A tyrosine on a loop, just past a pair of lysines and just before a helix, is the landmark of this site on a DNA-binding protein from Neisseria. The binder is a nanobody, numbered sequentially along its chain rather than by an antibody scheme.

Target: MRRQAIDFKPLPYPQTPETAAAWFRKHGVCKAHWARYFGFERTVVEHLLRGKLKGNYGQSHEAAVKLGLKESV

Starting nanobody: QVQLQESGGGLVQAGGSLRLSCAVSGISVSIANTYWYRQAPGKQRELVAIIDDDGDPHYADSAKGRFTISRDNTKNTVYLQMDNLKPEDTAVYYCNADRRRGSYWGQGTQVTVSS

All structures and outcomes here are computed predictions, with no experimental check behind them. Each mutant is built on the best design so far, the baseline, and compared with it.

The first mutant is D52R+D98E. The binder's Asp52, in CDR2, rests against target Leu53, while its Asp98, in CDR3, lies on Gly58 and hydrogen bonds to the Gln59 backbone. What the pair produces is much weaker predicted binding. No reliable pose emerges, and either the charge reversal or the longer acid could be responsible.

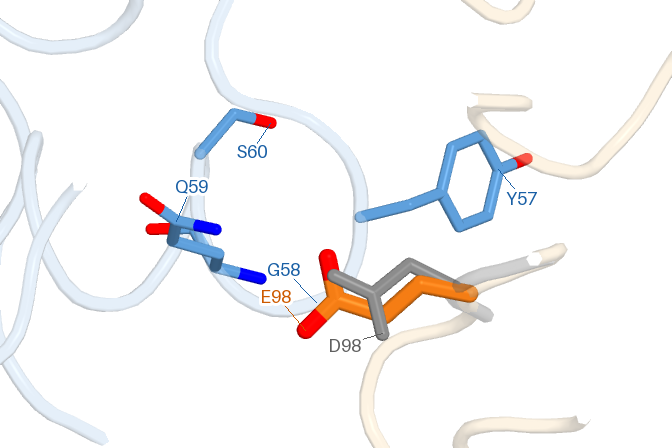
D98E laid onto the earlier design's pose near target Tyr57, Gly58, Gln59 and Ser60, with the old side chain gray, the new one orange and the target blue. Only one of the repeated predictions is pictured each time, with dashes for its possible hydrogen bonds; the text counts only contacts that most of the models share.

Y35A trims a CDR1 tyrosine that only grazes target Val44, Gln59 and Ser60. The predicted verdict is strongly destabilizing for binding. The model cannot place the nanobody with confidence, which suggests that the ring fills space or supports its neighbours despite its light contacts.

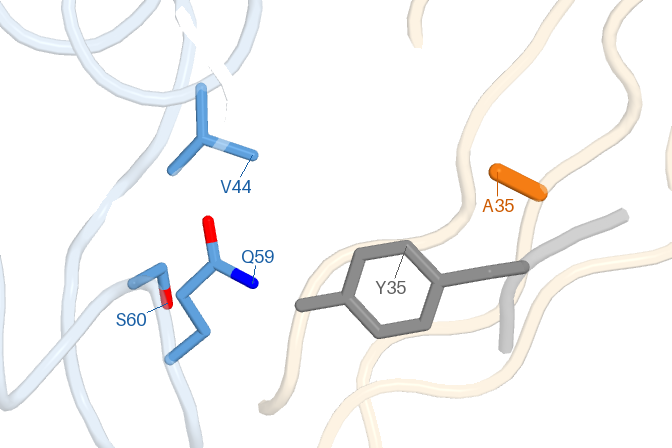
Y35A beside target Val44, Gln59 and Ser60.

In N33D+H58F, the binder's Asn33 (CDR1) starts out hydrogen bonded to target Ser60. Its His58 (CDR2) hydrogen bonds to target His47 and lies against that residue, Lys52 and Leu53. By the model's reckoning, this mutant is a stronger binder, and it becomes the baseline. Asp33 keeps the Ser60 bond and adds contact with Tyr57, Phe58 keeps the packing without the hydrogen bond, and framework Tyr37 gains a bond to target Gln59. A nonpolar ring plausibly suits the leucine and the lysine's hydrocarbon stem, but the credit cannot be divided between the substitutions.

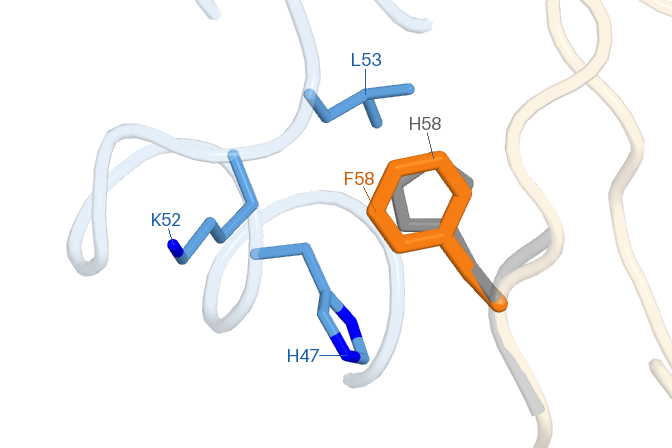
H58F beside target His47, Lys52 and Leu53.

Y35F removes just the hydroxyl from the tyrosine skimming target Val44, Gln59 and Ser60. The result is weaker predicted binding. Phe35 still brushes Val44 and Gln59 but no longer reaches Ser60, so the polar tip seems to contribute along with the ring.

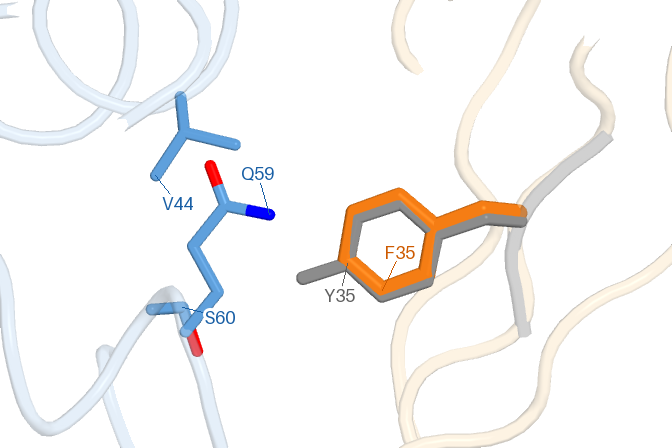
Y35F near target Val44, Gln59 and Ser60.

I50T alters a CDR2 isoleucine in light contact with Thr43 and Val44 on a target helix. The computed verdict is heavily destabilizing, with no dependable pose. Threonine is smaller and more polar, and probably leaves that largely nonpolar spot poorly filled.

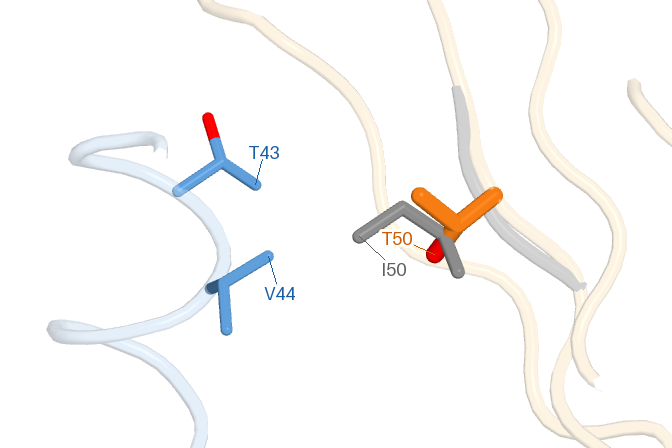
I50T laid onto the earlier design's pose, next to target Thr43 and Val44.

I31R replaces a CDR1 isoleucine at the fringe of target Tyr57. The model rates this mutant a stronger binder, and Arg31 is carried forward. The arginine touches Tyr57 just as lightly, so the contacts don't explain the gain. Shedding an exposed greasy side chain is one possibility.

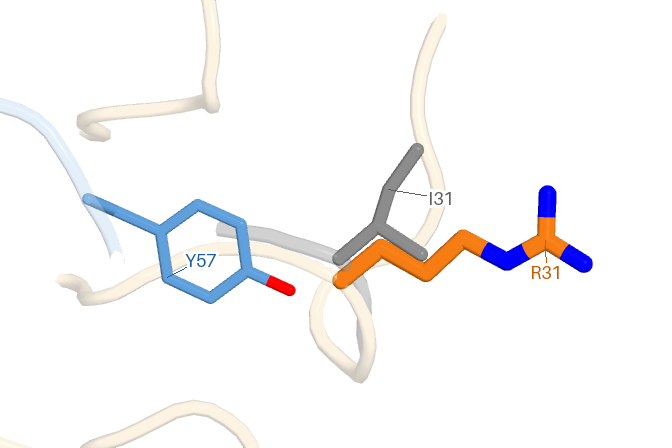
I31R next to target Tyr57.

D98K reverses the charge of the aspartate that now sits against target Tyr57 and Gly58 and bonds to the Gln59 backbone. What it produces is far weaker predicted binding, and no trustworthy pose. A short carboxylate is well suited to accepting a hydrogen bond from a backbone NH near the start of a helix, a likely role here that lysine cannot fill.

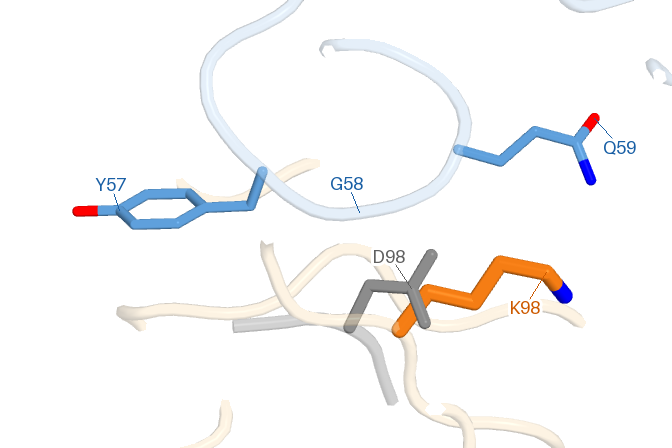
D98K by target Tyr57, Gly58 and Gln59.

D52I puts a branched hydrophobe in place of an aspartate that, in this baseline, skims target Lys52, Leu53 and Lys54. The prediction comes out strongly destabilizing. Ile52 does settle against Lys54, but that presumably cannot make up for losing a negative charge between two lysines.

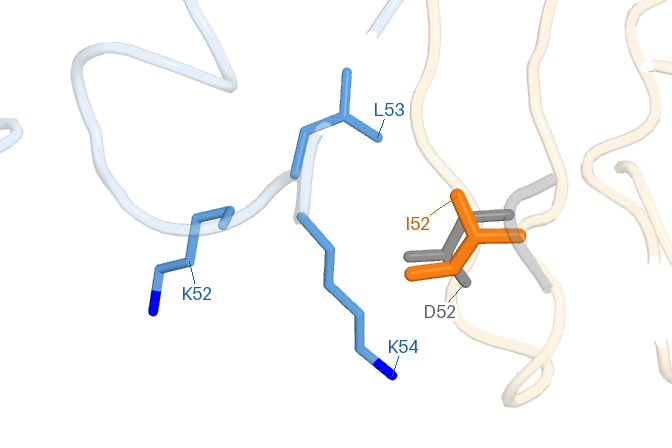
D52I alongside target Lys52, Leu53 and Lys54.

R99S shortens a CDR3 arginine that by now only brushes target Tyr57 and Gly58. By the model's reckoning, this is a far stronger binder, and it takes over as the baseline. Ser99 merely grazes Tyr57, and the binder's Asp33 loses its packing on that ring, so the contacts offer no explanation. Less bulk or less positive charge beside the essential-looking Asp98 might let the loop sit better.

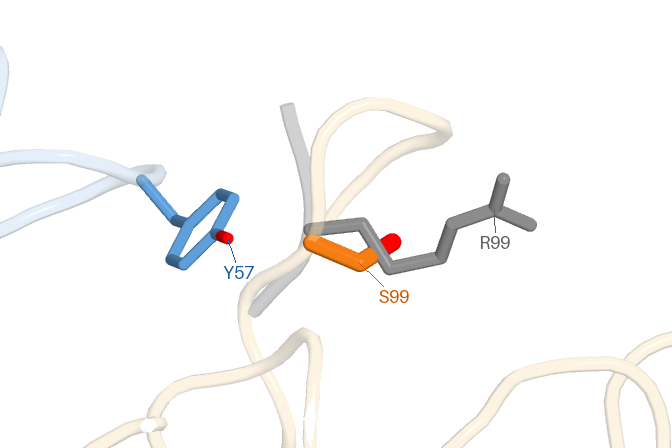
R99S near target Tyr57.

D53S+D98T changes two binder aspartates. Asp53, in CDR2, hydrogen bonds to target Asn56 and Tyr57 and leans on the ring, while Asp98 contacts Tyr57, Gly58 and the Gln59 backbone. Together they produce much weaker predicted binding. Ser53 only brushes its old partners and Thr98 keeps just Tyr57, although binder Asp54 gains packing on Lys54. With hydrogen bonds lost at both positions, this mutant cannot tell us which matters.

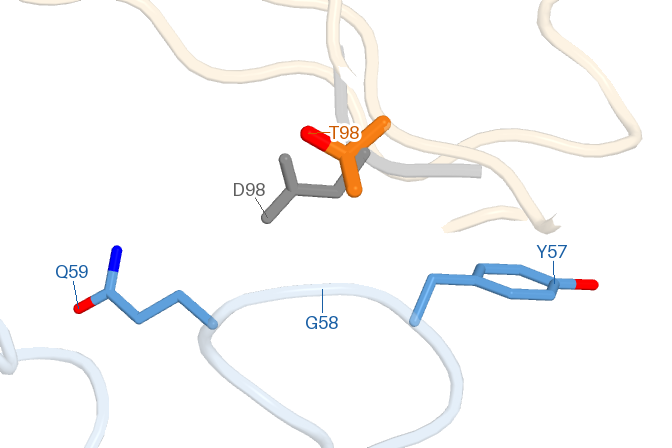
D98T with target Tyr57, Gly58 and Gln59.

D56E lengthens a CDR2 aspartate that is just within reach of target Lys54. The computed verdict is neutral for binding, and the baseline stands. Glu56 has no consistent target contact, so that light touch appears dispensable.

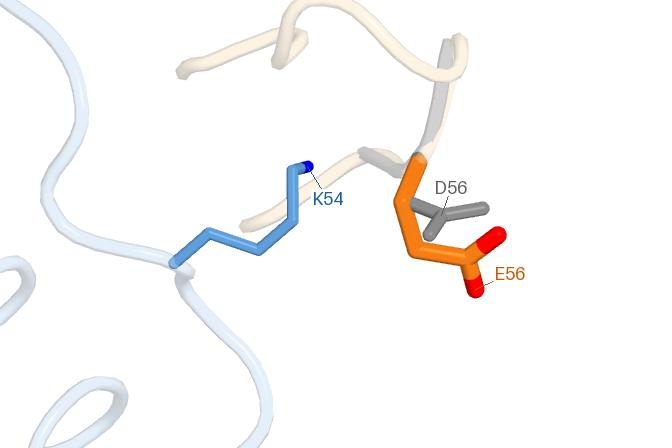
D56E near target Lys54.

D52N swaps the acid skimming target Lys52, Leu53 and Lys54 for an amide of nearly the same shape. The model makes this a weaker binder than the baseline. Asn52 loses touch with Lys54 and binder Asp53 loses its bond to Asn56, though Asp33 regains Tyr57. Since asparagine costs less than isoleucine did, both the charge and the small polar shape probably count.

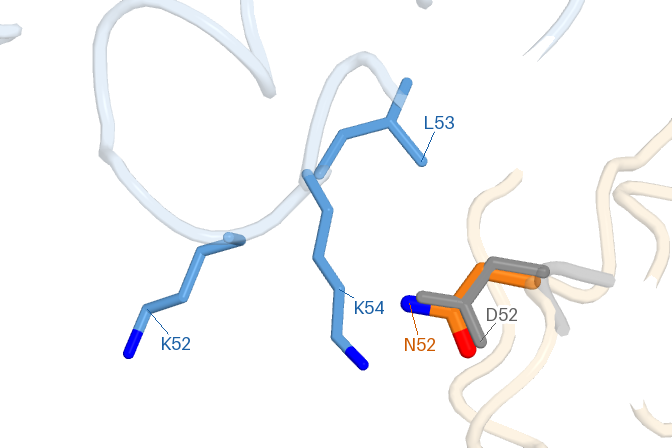
D52N beside target Lys52, Leu53 and Lys54.

Y35W+D52M enlarges the ring near target Val44, Gln59 and Ser60 and removes the acid near Lys52, Leu53 and Lys54. The outcome is far weaker predicted binding, without a credible pose. Tryptophan may crowd its spot, but losing Asp52 could be enough by itself.

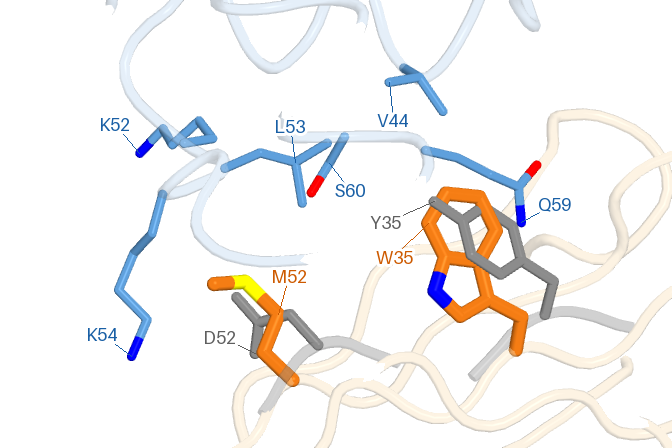
Y35W+D52M among target Val44, Lys52, Leu53, Lys54, Gln59 and Ser60.

D53S+D98S again replaces the aspartate bonded to target Asn56 and Tyr57 and the one bonded to the Gln59 backbone. The predicted verdict is severely destabilizing. Ser53 grazes Asn56 and Tyr57, and Ser98 retains only Tyr57. Binder Tyr35 picks up hydrogen bonds to the backbone of Tyr57 and Ser60, and Asp33 meets the Tyr57 ring, but these gains apparently do not replace what the aspartates supply.

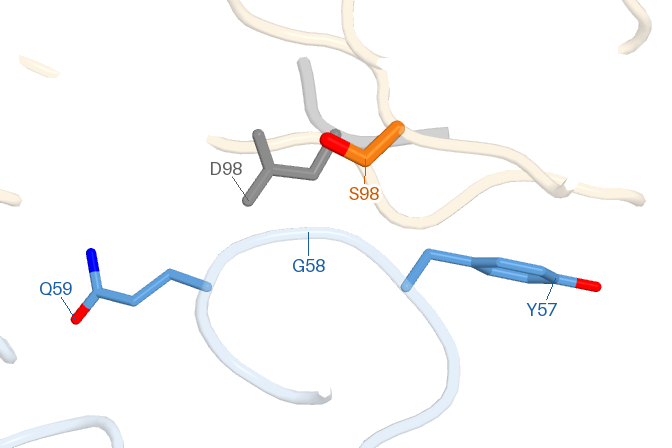
D98S next to target Tyr57, Gly58 and Gln59.

D56S+F58L changes the aspartate at the edge of target Lys54 and the phenylalanine lying on His47, Lys52 and Leu53. By the model's reckoning, it binds more weakly than the baseline. Ser56 has no lasting contact, and Leu58 holds His47 and Leu53 but drops Lys52. Binder Asp53 trades its Asn56 bond for a salt bridge to Lys54, and Asp33 contacts Tyr57. The lost ring is the likelier cause, although neither substitution is tested alone.

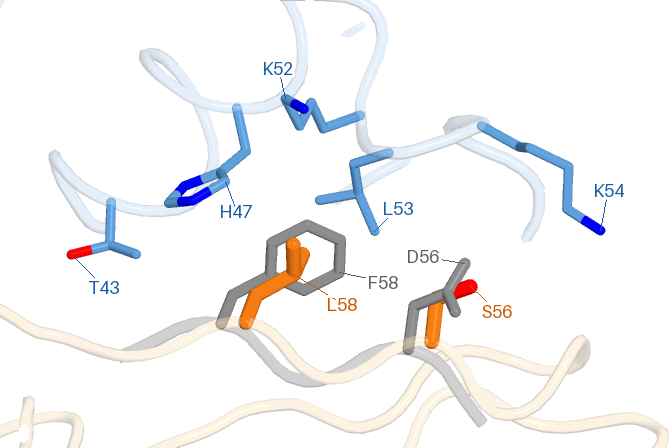
D56S+F58L with target Thr43, His47, Lys52, Leu53 and Lys54.

D52V+D53N neutralizes adjacent binder aspartates, one skimming target Lys52 through Lys54 and the other bonded to Asn56 and Tyr57. What this produces is much weaker predicted binding. Val52 brushes only Leu53, and Asn53 stays on Tyr57 without the hydrogen bonds. The result resembles that of D52I, so a branched hydrophobe at 52 may account for it.

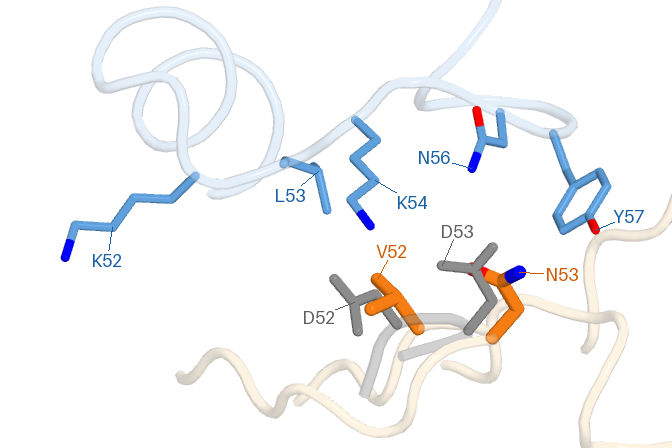
D52V+D53N near target Lys52, Leu53, Lys54, Asn56 and Tyr57.

R31G strips away the side chain that grazes target Tyr57. The computed verdict is neutral, so Arg31 stays. Gly31 still brushes Tyr57, while binder Asp53 exchanges its Asn56 bond for a Lys54 salt bridge. The earlier gain at 31 therefore seems to owe more to removing isoleucine than to adding arginine.

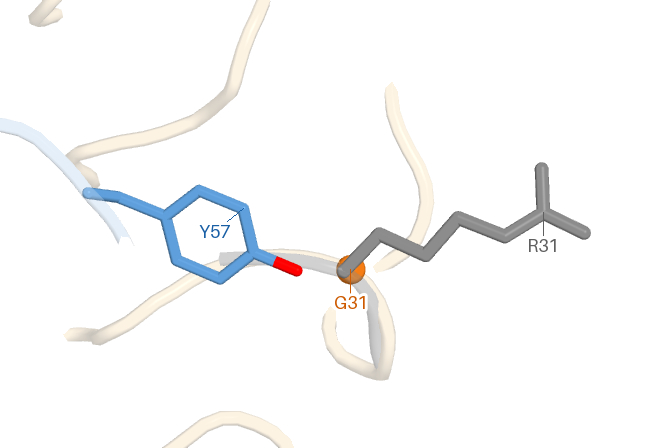
R31G beside target Tyr57.

R31G+D33E pairs that same loss near target Tyr57 with a lengthening of the aspartate bonded to Ser60. The model finds it about as good a binder as the baseline, which is retained. Gly31 skims Tyr57, and Glu33 keeps the Ser60 bond, lies against Tyr57 and reaches the Asn56 backbone. Either acid seems to fit, with the extra contacts bringing no net benefit.

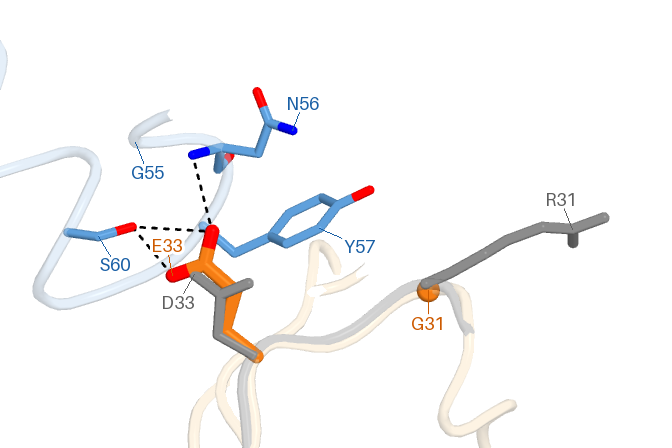
R31G+D33E with target Gly55, Asn56, Tyr57 and Ser60.

D53G deletes the side chain that hydrogen bonds to target Asn56 and Tyr57 and leans on the tyrosine. Predicted binding is essentially unaltered, and the baseline stays. Gly53 makes no steady contact, but binder Asp33 now packs against Tyr57 and Asp54 against Lys54, perhaps compensating. This points to position 98 as the main problem in the D53S double mutants, though serine at 53 is never tried alone.

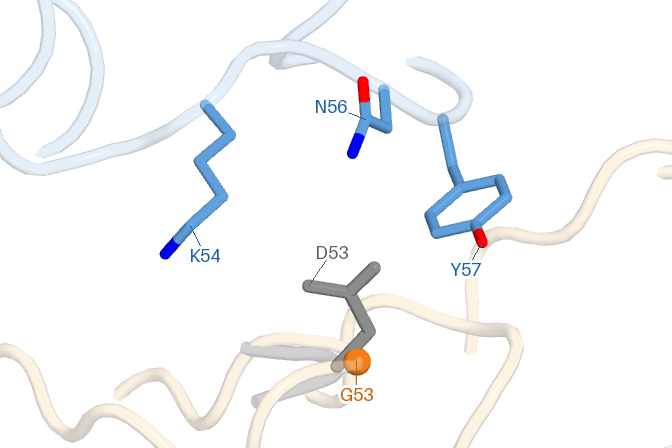
D53G near target Lys54, Asn56 and Tyr57.

The best design overall carries I31R+N33D+H58F+R99S. It has a confidently modelled interface and is predicted to bind far better than the starting nanobody.

Final nanobody: QVQLQESGGGLVQAGGSLRLSCAVSGISVSRADTYWYRQAPGKQRELVAIIDDDGDPFYADSAKGRFTISRDNTKNTVYLQMDNLKPEDTAVYYCNADSRRGSYWGQGTQVTVSS

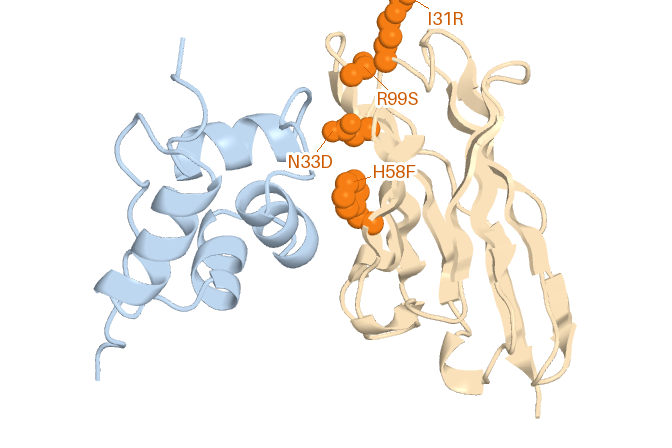
The whole final complex, with the target pale blue, the binder pale orange and the side chains that differ from the start as orange spheres.

For this target, the predictions favor a binder with aspartate at 98 against Tyr57, Gly58 and the Gln59 backbone, and another at 52 beside Lys52 and Lys54. They favor tyrosine at 35, hydroxyl included, and the nonpolar bulk of isoleucine at 50 near Thr43 and Val44. Light as the contacts at 35, 50 and 52 are, every mutant that changes them fares worse. Phenylalanine at 58 over His47, Lys52 and Leu53 and an acid at 33 facing Ser60 are favored as a pair, and serine is much preferred to arginine at 99.

The rest of the modelled interface comes from binder residues never varied: Tyr37 on Glu41 and Gln59, Leu47 on Glu41 and Thr43, Asp54 salt-bridged to Lys54, and Arg100 on Tyr57. There is some latitude at 31 (arginine or glycine), 53 (aspartate or glycine) and 56 (either acid). The predictions argue against a positive charge at 98, an uncharged or greasy side chain at 52, a smaller residue at 35 or 50, and a return to isoleucine at 31 or arginine at 99.